Researcher: Which two chains are we discussing?

Modeller: The target is a histidine phosphatase family protein from Proteiniclasticum, possibly one domain of it. The binder is a 75-residue minibinder.

Target: MNLEIVFLRHGIAENRAKDGTDYNRKLTREGKDKLEKRLPYLKELITYKDQVEIWSSPLLRAKETAEILAESVYTDKIFYYDFIGEGDFDNFLMSVVREKEEKTIFVVGHEPYLGEWAYELADQSIGFKKGSAAAFTVKLYDNRIPETQDMIEEASFSWYLTSKEMEKTGKKKD
Starting binder: ATVRQLSPSQVQISVNGNSVTYTIDAKGRVVDAEANLPMGPLTPAERAEIAEALRRVLIKDFRQRKREERAERQQ

This is the structural model for those sequences.
Amino acid sequence: MNLEIVFLRHGIAENRAKDGTDYNRKLTREGKDKLEKRLPYLKELITYKDQVEIWSSPLLRAKETAEILAESVYTDKIFYYDFIGEGDFDNFLMSVVREKEEKTIFVVGHEPYLGEWAYELADQSIGFKKGSAAAFTVKLYDNRIPETQDMIEEASFSWYLTSKEMEKTGKKKD
Amino acid sequence: ATVRQLSPSQVQISVNGNSVTYTIDAKGRVVDAEANLPMGPLTPAERAEIAEALRRVLIKDFRQRKREERAERQQ
């Protein structure tokens, strides 16, 4: 069974929230505009266009990015996980191996964790820019023994695109 | 649940006096499971607890194998 995992770093955010918390740092107007313009091009690049869900950090800048992404790729399946905001790779993998159906999963998160996860998952050294995405194919073993879960057999890197490159790639297809 | 590594390829997961021993190959695939159920059949909750413990074992095994592969490439 294959899953497509797409790591997406949140868009351009304010340097500081009005209340001083990192949690409430929101996207700038420019950040929202760029995401709205560019994220729709990802719909053309993903493998499972009809089975899409979004796993997001609950931090406000990631939540806002996930909401724009959901509109851009036509899904209403958004899930919020603390482990994405906290960089907890073990719990991310626990969630991945519970999946039972082939789908594309966007993971909306933060640096340095997404870069660390790309390395841990598929040996890719990626410094994610804001609004950039990297795609991976994760192959799970078939379920051979009742009540056991498949484990990750292999994870392979597919592509990395900056926000600007998403637009250029989409224009070339036209 | 209690996890005991019996050998490089076998892990035993125990709950409430019952256990299941899993055989895991060098690629991290579960290739055998043998139950020892002196306390009678596992309940649905006990099966879920064992499955969750096995997932944690398999995740840690995957990460360790990736670390070993990287170390071998650097030799």
């Amino acid at each position: 069974m294959n899953l497509e995992i797409v790591f997406l770093r949140h868009g351009i955010a304010e340097n500081r929230a009005k209340d001083g918390t990192d949690y409430n740092r929101k996207l700038t107007r420019e950040g929202k505009d760029k995401l709205e313009k560019r994220l729709p091009y990802l719909k053309e690049l993903i493998t499972y266009k009809d089975q899409v869900e979004i796993w997001s950090s609950p931090l406000l800048r990631a939540k806002e990015t996930a909401e724009i992404l959901a509109e851009s790729v036509y899904t209403d399946k958004i899930f919020y996980y603390d482990f994405i905001g906290e960089g907890d790779f073990d719990n991310f993998l626990m969630s991945v191996v519970r999946e039972k159906e082939e789908k594309t999963i966007f993971v909306v998160g933060h640096e340095p964790y997404l870069g660390e996860w790309a390395y841990e998952l598929a040996d890719q050294s990626i410094g994610f820019k804001k609004g950039s995405a990297a795609a991976f194919t994760v192959k799970l073993y078939d379920n051979r023994i009742p009540e056991t879960q498949d484990m990750i057999e292999e994870a392979s890197f597919s592509w990395y695109l900056t926000s600007k490159e998403m637009e250029k790639t989409g224009k070339k297809k036209d | 649940a209690t996890v005991r590594q019996l050998s490089p390829s076998q892990v035993q997961i125990s709950v409430n006096g019952n256990s299941v021993t899993y055989t895991i190959d060098a690629k991290g695939r579960v290739v055998d499971a043998e139950a020892n159920l002196p306390m009678g059949p596992l309940t649905p909750a006990e099966r879920a607890e064992i499955a969750e413990a096995l997932r944690r074992v398999l995740i840690k095994d995957f990460r360790q194998r990736k670390r070993e592969e990287r170390a071998e490439r650097q030799q």

Researcher: Where do they meet, and how solid is that picture?

Modeller: Nothing here has been made or assayed; the structures and the binding effects alike are computed. In the model, the binder lays its long helix, helix 1, along target helices carrying Phe89, Asp90, Leu93, Met94, Val97, Arg98, Tyr119, Glu120 and Leu121. Target loops add Asp123, Tyr141, Asn143, Ile145, Glu147, Thr148, Gln149, Met151 and Ile152. The binder's Ile59 and Phe62 cover greasy target side chains, while Arg63, Lys66, Arg70 and Arg73 face target acids. Binder Tyr22, Lys27 and Arg29, outside the helix, reach the target loops.

Researcher: Start on the helix, with a double mutant: lysine in place of Arg55 and serine in place of Arg70. What happens?

Modeller: Predicted affinity falls sharply, and the parent stays as it is. Arg55 lies against target Met94, Val97, Arg98 and Gln149; Arg70 hydrogen-bonds to the backbone of Tyr119 and Glu120 and forms a salt bridge with Asp123. The mutant gives no binding pose the model trusts. Serine has no charge to offer Asp123, which probably hurts, but the two mutations can't be judged separately here.

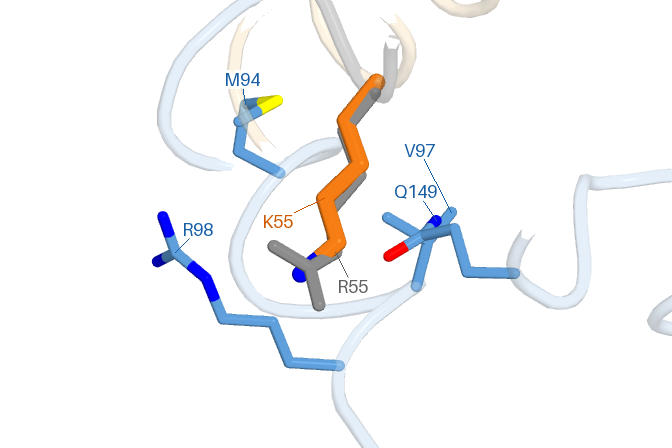
Lysine in place of binder Arg55, with the old side chain gray, the new one orange and target Met94, Val97, Arg98 and Gln149 blue. These views use one predicted model apiece and draw its polar contacts as dashes; a bond that most other predictions lack is treated as absent in the text.

Researcher: Next, aspartate in place of Phe62, further along the same helix. Does the site accept it?

Modeller: No, this mutant is much less likely to bind, by the model, and the parent is kept. Phe62 sits against target Leu93, Met151 and Ile152. With aspartate, the model no longer settles on a reliable pose. The likely reason is that a charged side chain is a poor match for three greasy neighbours.

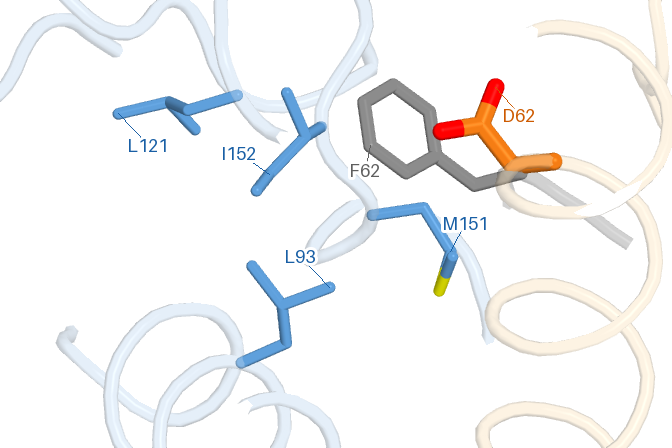
Aspartate in place of binder Phe62, near target Leu93, Leu121, Met151 and Ile152.

Researcher: Now valine in place of Ile59, about one helical turn before Phe62. It is a small trim of a greasy side chain. What does it do?

Modeller: The mutant is expected to be a stronger binder, and it becomes the parent. Ile59 touches target Leu93, Met94, Val97 and Met151; Val59 keeps Leu93 and Met94, gains Asp90, and loses the other two. That is no richer a set of contacts, so they don't explain the gain. They show only that a smaller greasy side chain still fits here.

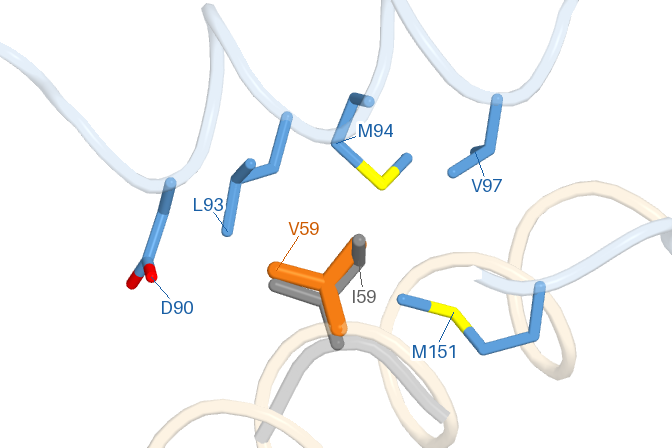
Valine in place of binder Ile59, beside target Asp90, Leu93, Met94, Val97 and Met151.

Researcher: With Val59 in the parent, return to position 62 and put tryptophan in place of Phe62. Better or worse?

Modeller: Computed binding goes up, so Trp62 joins Val59 in the parent. The new side chain keeps phenylalanine's contacts with target Leu93, Met151 and Ile152, adds Leu121, and hydrogen-bonds to the backbone of Ile152. The gain probably comes from tryptophan being larger while still aromatic, with a polar group that phenylalanine lacks.

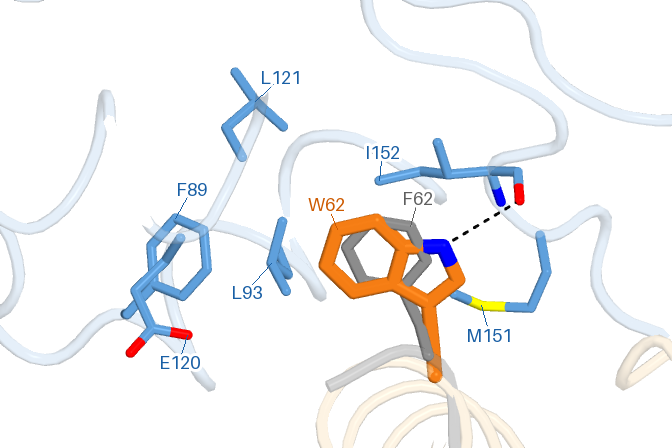
Tryptophan in place of binder Phe62, among target Phe89, Leu93, Glu120, Leu121, Met151 and Ile152.

Researcher: Lys66 lies one turn further on, facing target Asp123. What if asparagine takes its place?

Modeller: Asparagine in place of Lys66 is predicted to be harmful, and the parent is unchanged. The salt bridge with Asp123 disappears, leaving only a slight touch on target Glu120. Binder Arg70 also loses its hydrogen bond to the backbone of Glu120. Asparagine is polar but uncharged, so it probably can't replace lysine's attraction to the acid.

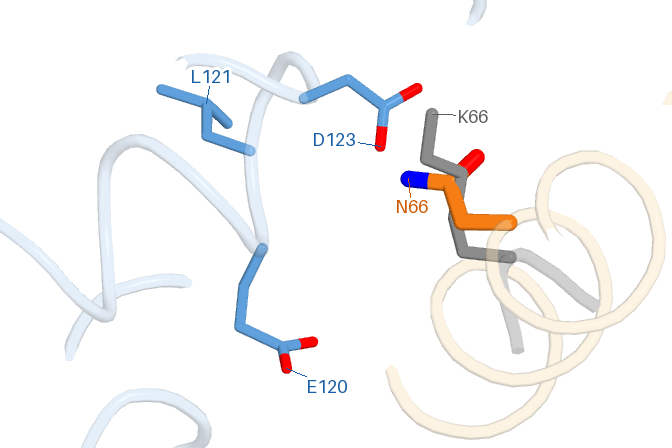
Asparagine in place of binder Lys66, near target Glu120, Leu121 and Asp123.

Researcher: Leu58 touches target Gln149 and Met151. Would tyrosine in place of Leu58 be an improvement, given its size and its hydroxyl?

Modeller: It is expected to be a weaker binder, so Leu58 remains in the parent. Tyr58 still touches Met151 and gains a hydrogen bond to the backbone of Ile152, but the contact with Gln149 goes. Meanwhile Trp62 loses its own hydrogen bond to Ile152, and Val59 loses Met151. The bulkier side chain seems to take contacts from its neighbours rather than add to them.

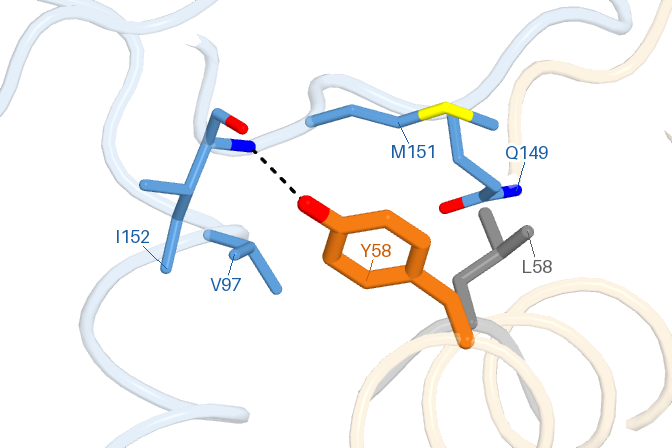
Tyrosine in place of binder Leu58, near target Val97, Gln149, Met151 and Ile152.

Researcher: Leave the helix for the loop. Arg29 rests on target Tyr141 with target Arg144 close by. What does glutamine in place of Arg29 do?

Modeller: On its own, the mutation looks harmless: predicted affinity hardly moves, and the parent keeps Arg29. Gln29 still rests on Tyr141, and the nearness of two positive charges is gone. Removing that likely repulsion brings no clear benefit by itself.

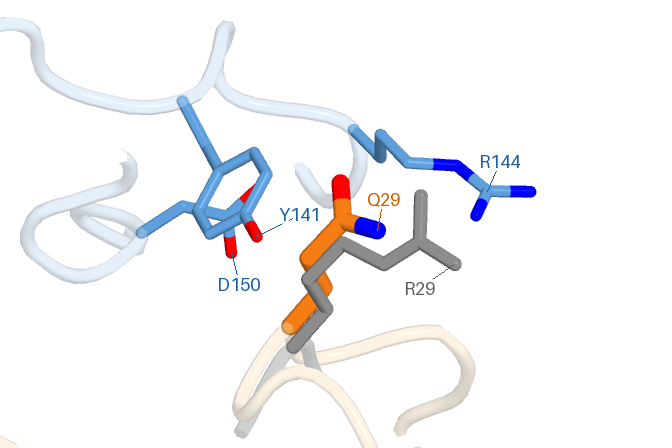
Glutamine in place of binder Arg29, near target Tyr141, Arg144 and Asp150.

Researcher: Val31 is close by, on strand 4, at the edge of the interface. What about threonine in place of Val31?

Modeller: Computed binding stays about level, and the parent still carries Val31. Both side chains only graze target Ile145. Threonine is similar in size to valine but more polar, and with so little contact the swap probably has little to act on.

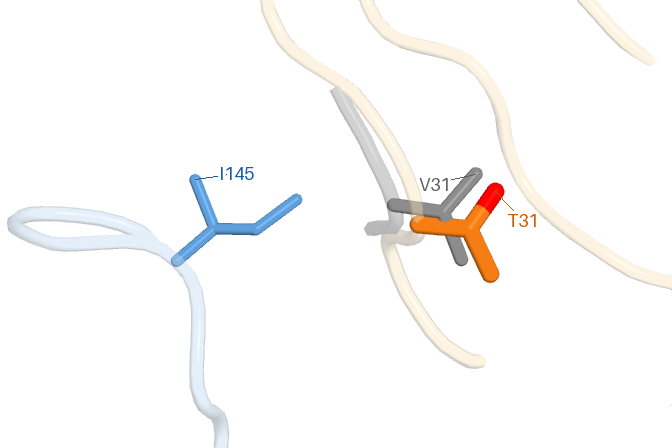
Threonine in place of binder Val31, beside target Ile145.

Researcher: Take a double mutant: glutamine in place of Arg29 again, now with aspartate in place of Glu52. Glu52 starts the helix's contact with the target. Does the pair matter?

Modeller: Not noticeably; the mutant is about as likely to bind as the parent, by the model, and isn't carried forward. Gln29 keeps Tyr141. Glu52 touches target Met94 and forms a salt bridge with Arg98, whereas Asp52 makes only faint contact with either. Aspartate has the same charge on a shorter side chain, which may be why its reach is weaker, yet the pair shows no clear cost.

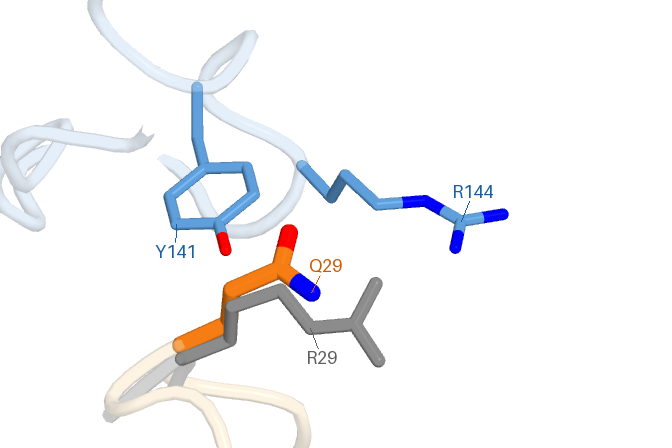
Glutamine in place of binder Arg29, from the mutant that also has aspartate at 52, near target Tyr141 and Arg144.

Researcher: Back to Arg55, which in this parent also hydrogen-bonds to target Gln149. Try tyrosine in place of Arg55, alone this time.

Modeller: Predicted affinity drops by a large margin, and Arg55 stays. Tyr55 holds on to target Met94 and Val97 but loses Arg98 and both its packing against and hydrogen bond to Gln149. Binder Glu52 also loses its contact with Met94. Although Arg55 sits near the like-charged Arg98, removing its charge doesn't help. The lost polar contact with Gln149 is a plausible part of the cost.

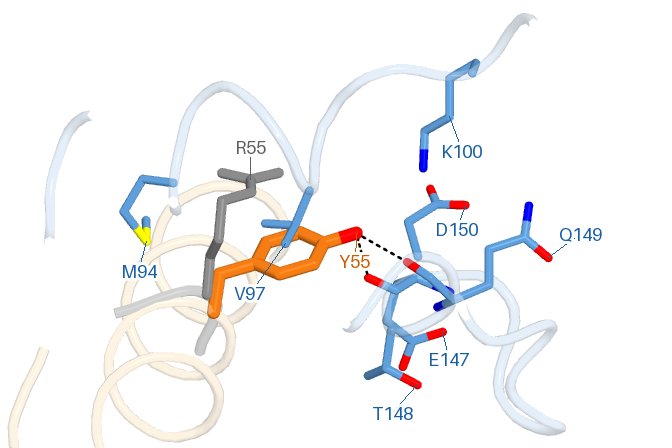
Tyrosine in place of binder Arg55, near target Met94, Val97, Lys100, Glu147, Thr148, Gln149 and Asp150.

Researcher: And phenylalanine in place of Arg29, an aromatic side chain in the loop facing Tyr141?

Modeller: There is no clear change in computed binding, so the parent keeps Arg29. Phe29 stays against target Tyr141 and adds Met151 and Glu153. Those extra contacts bring no predicted gain, perhaps because one of them sets a greasy ring beside a charged glutamate.

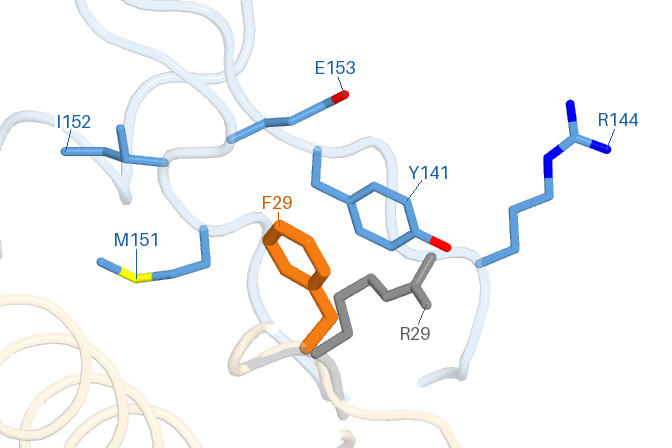
Phenylalanine in place of binder Arg29, near target Tyr141, Arg144, Met151, Ile152 and Glu153.

Researcher: Combine two mutations already seen singly: glutamine in place of Arg29 and threonine in place of Val31. Do they add up to anything?

Modeller: Together they are predicted to be helpful, and both enter the parent. Gln29 still rests on target Tyr141, and Thr31 still only grazes Ile145, just as in the single mutants. The contacts therefore don't explain why the pair does better than either alone, and the credit belongs to the combination.

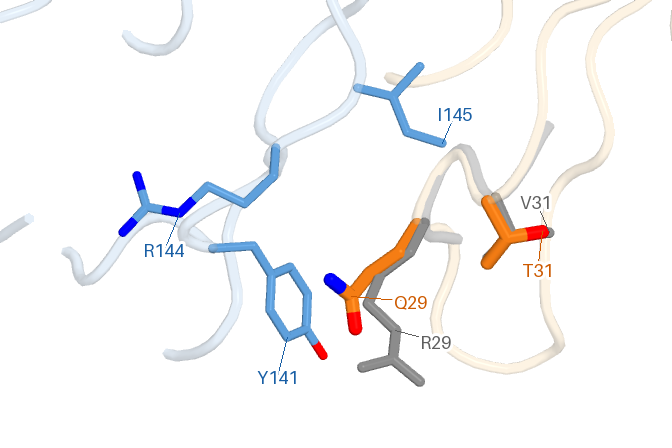
Glutamine in place of binder Arg29 and threonine in place of Val31, near target Tyr141, Arg144 and Ile145.

Researcher: From this parent, take tyrosine in place of Gly28, in the loop, and glutamine in place of Arg70, on the helix. What is the effect?

Modeller: This double mutant is less likely to bind, by the model, and the parent stands. Tyr28 grazes target Met151, as Gly28 does. Gln70 keeps its hydrogen bonds to the backbone of Tyr119 and Glu120, but has only a hydrogen bond to Asp123 where arginine has a salt bridge. Binder Arg67 and Gln74 gain contacts with Glu120 and Tyr119, while Tyr22 and Leu54 lose Thr148. Losing the charge at 70 may contribute, but the two mutations aren't separated.

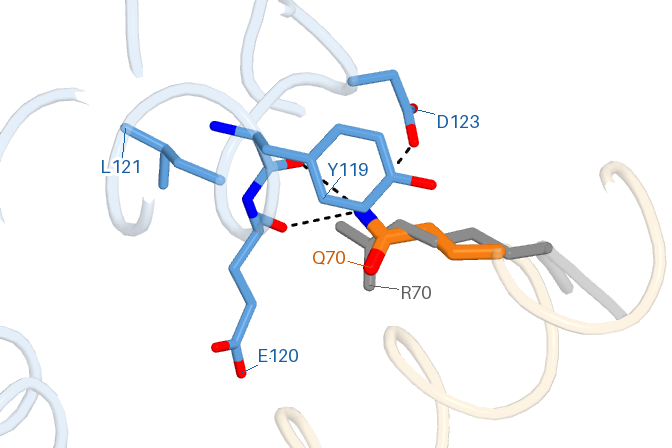
Glutamine in place of binder Arg70, near target Tyr119, Glu120, Leu121 and Asp123.

Researcher: Now tyrosine in place of Asp32, on strand 4, with phenylalanine in place of Leu54, on the helix. How does that fare?

Modeller: It is expected to be a much weaker binder, and the parent stays put. Asp32 only grazes target Ile145, while Leu54 sits against Thr148; neither replacement keeps a steady contact with the target. Arg70 also loses its packing on Glu120. Both new side chains are bulkier, so poor fit is a reasonable guess, though which one does the damage is unknown.

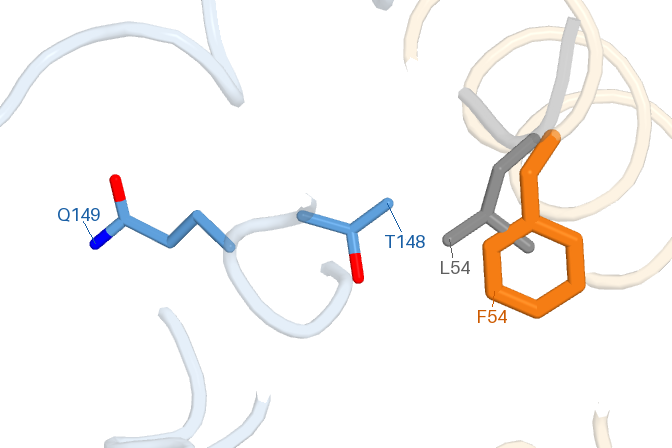
Phenylalanine in place of binder Leu54, near target Thr148 and Gln149.

Researcher: Consider tyrosine in place of Glu52 and proline in place of Lys60, both on the helix. In the parent, Glu52 pairs with target Arg98 and Lys60 with target Asp90.

Modeller: The pair is predicted to be severely harmful, and the parent is retained. No trustworthy pose emerges. Both charges that pair with the target are gone, and proline is known to disrupt helices, so either mutation could be to blame.

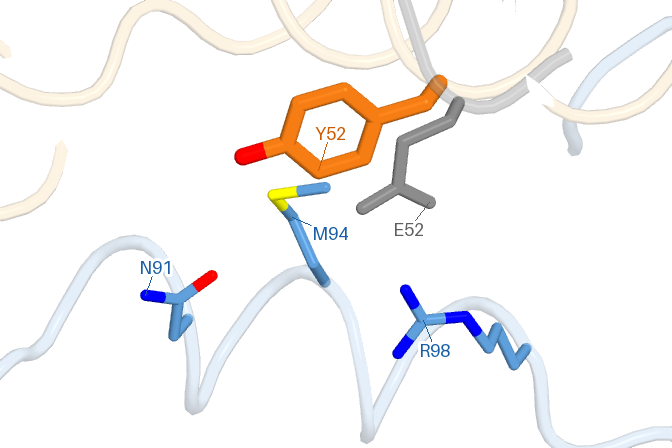
Tyrosine in place of binder Glu52, laid onto the earlier design's pose near target Asn91, Met94 and Arg98.

Researcher: What about isoleucine in place of Thr31, making that strand position greasy again?

Modeller: Computed binding goes down, and Thr31 stays in the parent. Ile31 grazes target Arg144 as well as Ile145, so the contact is slightly wider but still faint. A greasy side chain near a charged arginine may be a poor match, though contacts this thin explain little.

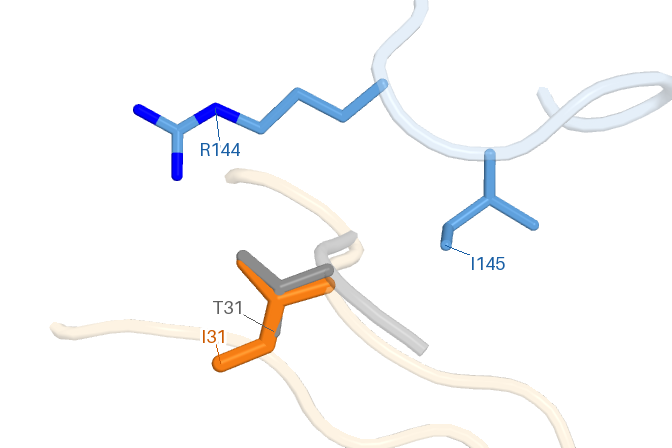
Isoleucine in place of binder Thr31, near target Arg144 and Ile145.

Researcher: And serine in place of Asp32 together with glutamine in place of Arg56, which rests on target Met94?

Modeller: The model sees no real difference, so the parent is left alone. Ser32 grazes target Ile145 as Asp32 does, and Gln56 still rests on Met94. Arg70 gains a salt bridge with Glu120, without a clear benefit. Charge at 32 and 56 seems to matter little, at least when both change together.

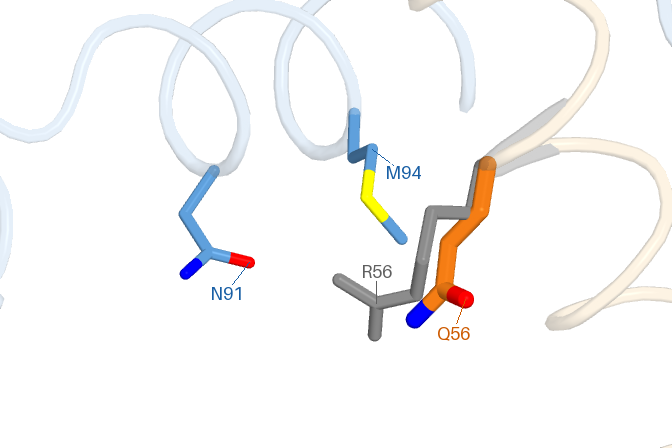
Glutamine in place of binder Arg56, near target Asn91 and Met94.

Researcher: Which design comes out best overall?

Modeller: The parent with Gln29, Thr31, Val59 and Trp62. It is predicted to bind far better than the starting design, in a pose the model is confident about.

Best binder: ATVRQLSPSQVQISVNGNSVTYTIDAKGQVTDAEANLPMGPLTPAERAEIAEALRRVLVKDWRQRKREERAERQQ

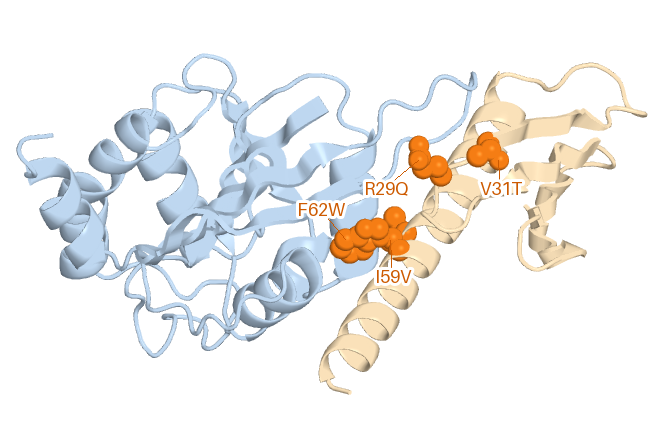
The whole complex, target pale blue and binder pale orange, with the side chains that differ from the start as orange spheres.

Researcher: So what does this target want from a binder?

Modeller: The predictions favor a helix with a greasy face and a positively charged end. At 62, a large aromatic suits target Leu93, Leu121, Met151 and Ile152: tryptophan does better than phenylalanine, and aspartate is very poor. Beside it, compact greasy side chains do best, with valine ahead of isoleucine at 59 and leucine ahead of tyrosine at 58. Leucine at 54 also looks worth keeping, though phenylalanine was tried there only alongside Tyr32.

Researcher: And the charged positions?

Modeller: Keep arginine at 55, where tyrosine alone is very costly; lysine also fails there, but only alongside Ser70. Keep lysine at 66 to face Asp123. Arginine at 70 probably matters too, though both of its replacements came with a second mutation. An acid at 52 suits Arg98: aspartate is tolerated alongside Gln29, while tyrosine fails in company with Pro60. Avoid proline within the helix as a precaution, since that result is shared as well.

Researcher: Does the loop and strand edge matter?

Modeller: Less, one position at a time. At 29, arginine, glutamine and phenylalanine perform alike singly, but glutamine with threonine at 31 is predicted to help. Once that pair is in place, isoleucine at 31 is a step back. The broader lesson is that extra contacts alone don't guarantee stronger predicted binding; a new side chain also has to leave its neighbours' contacts intact.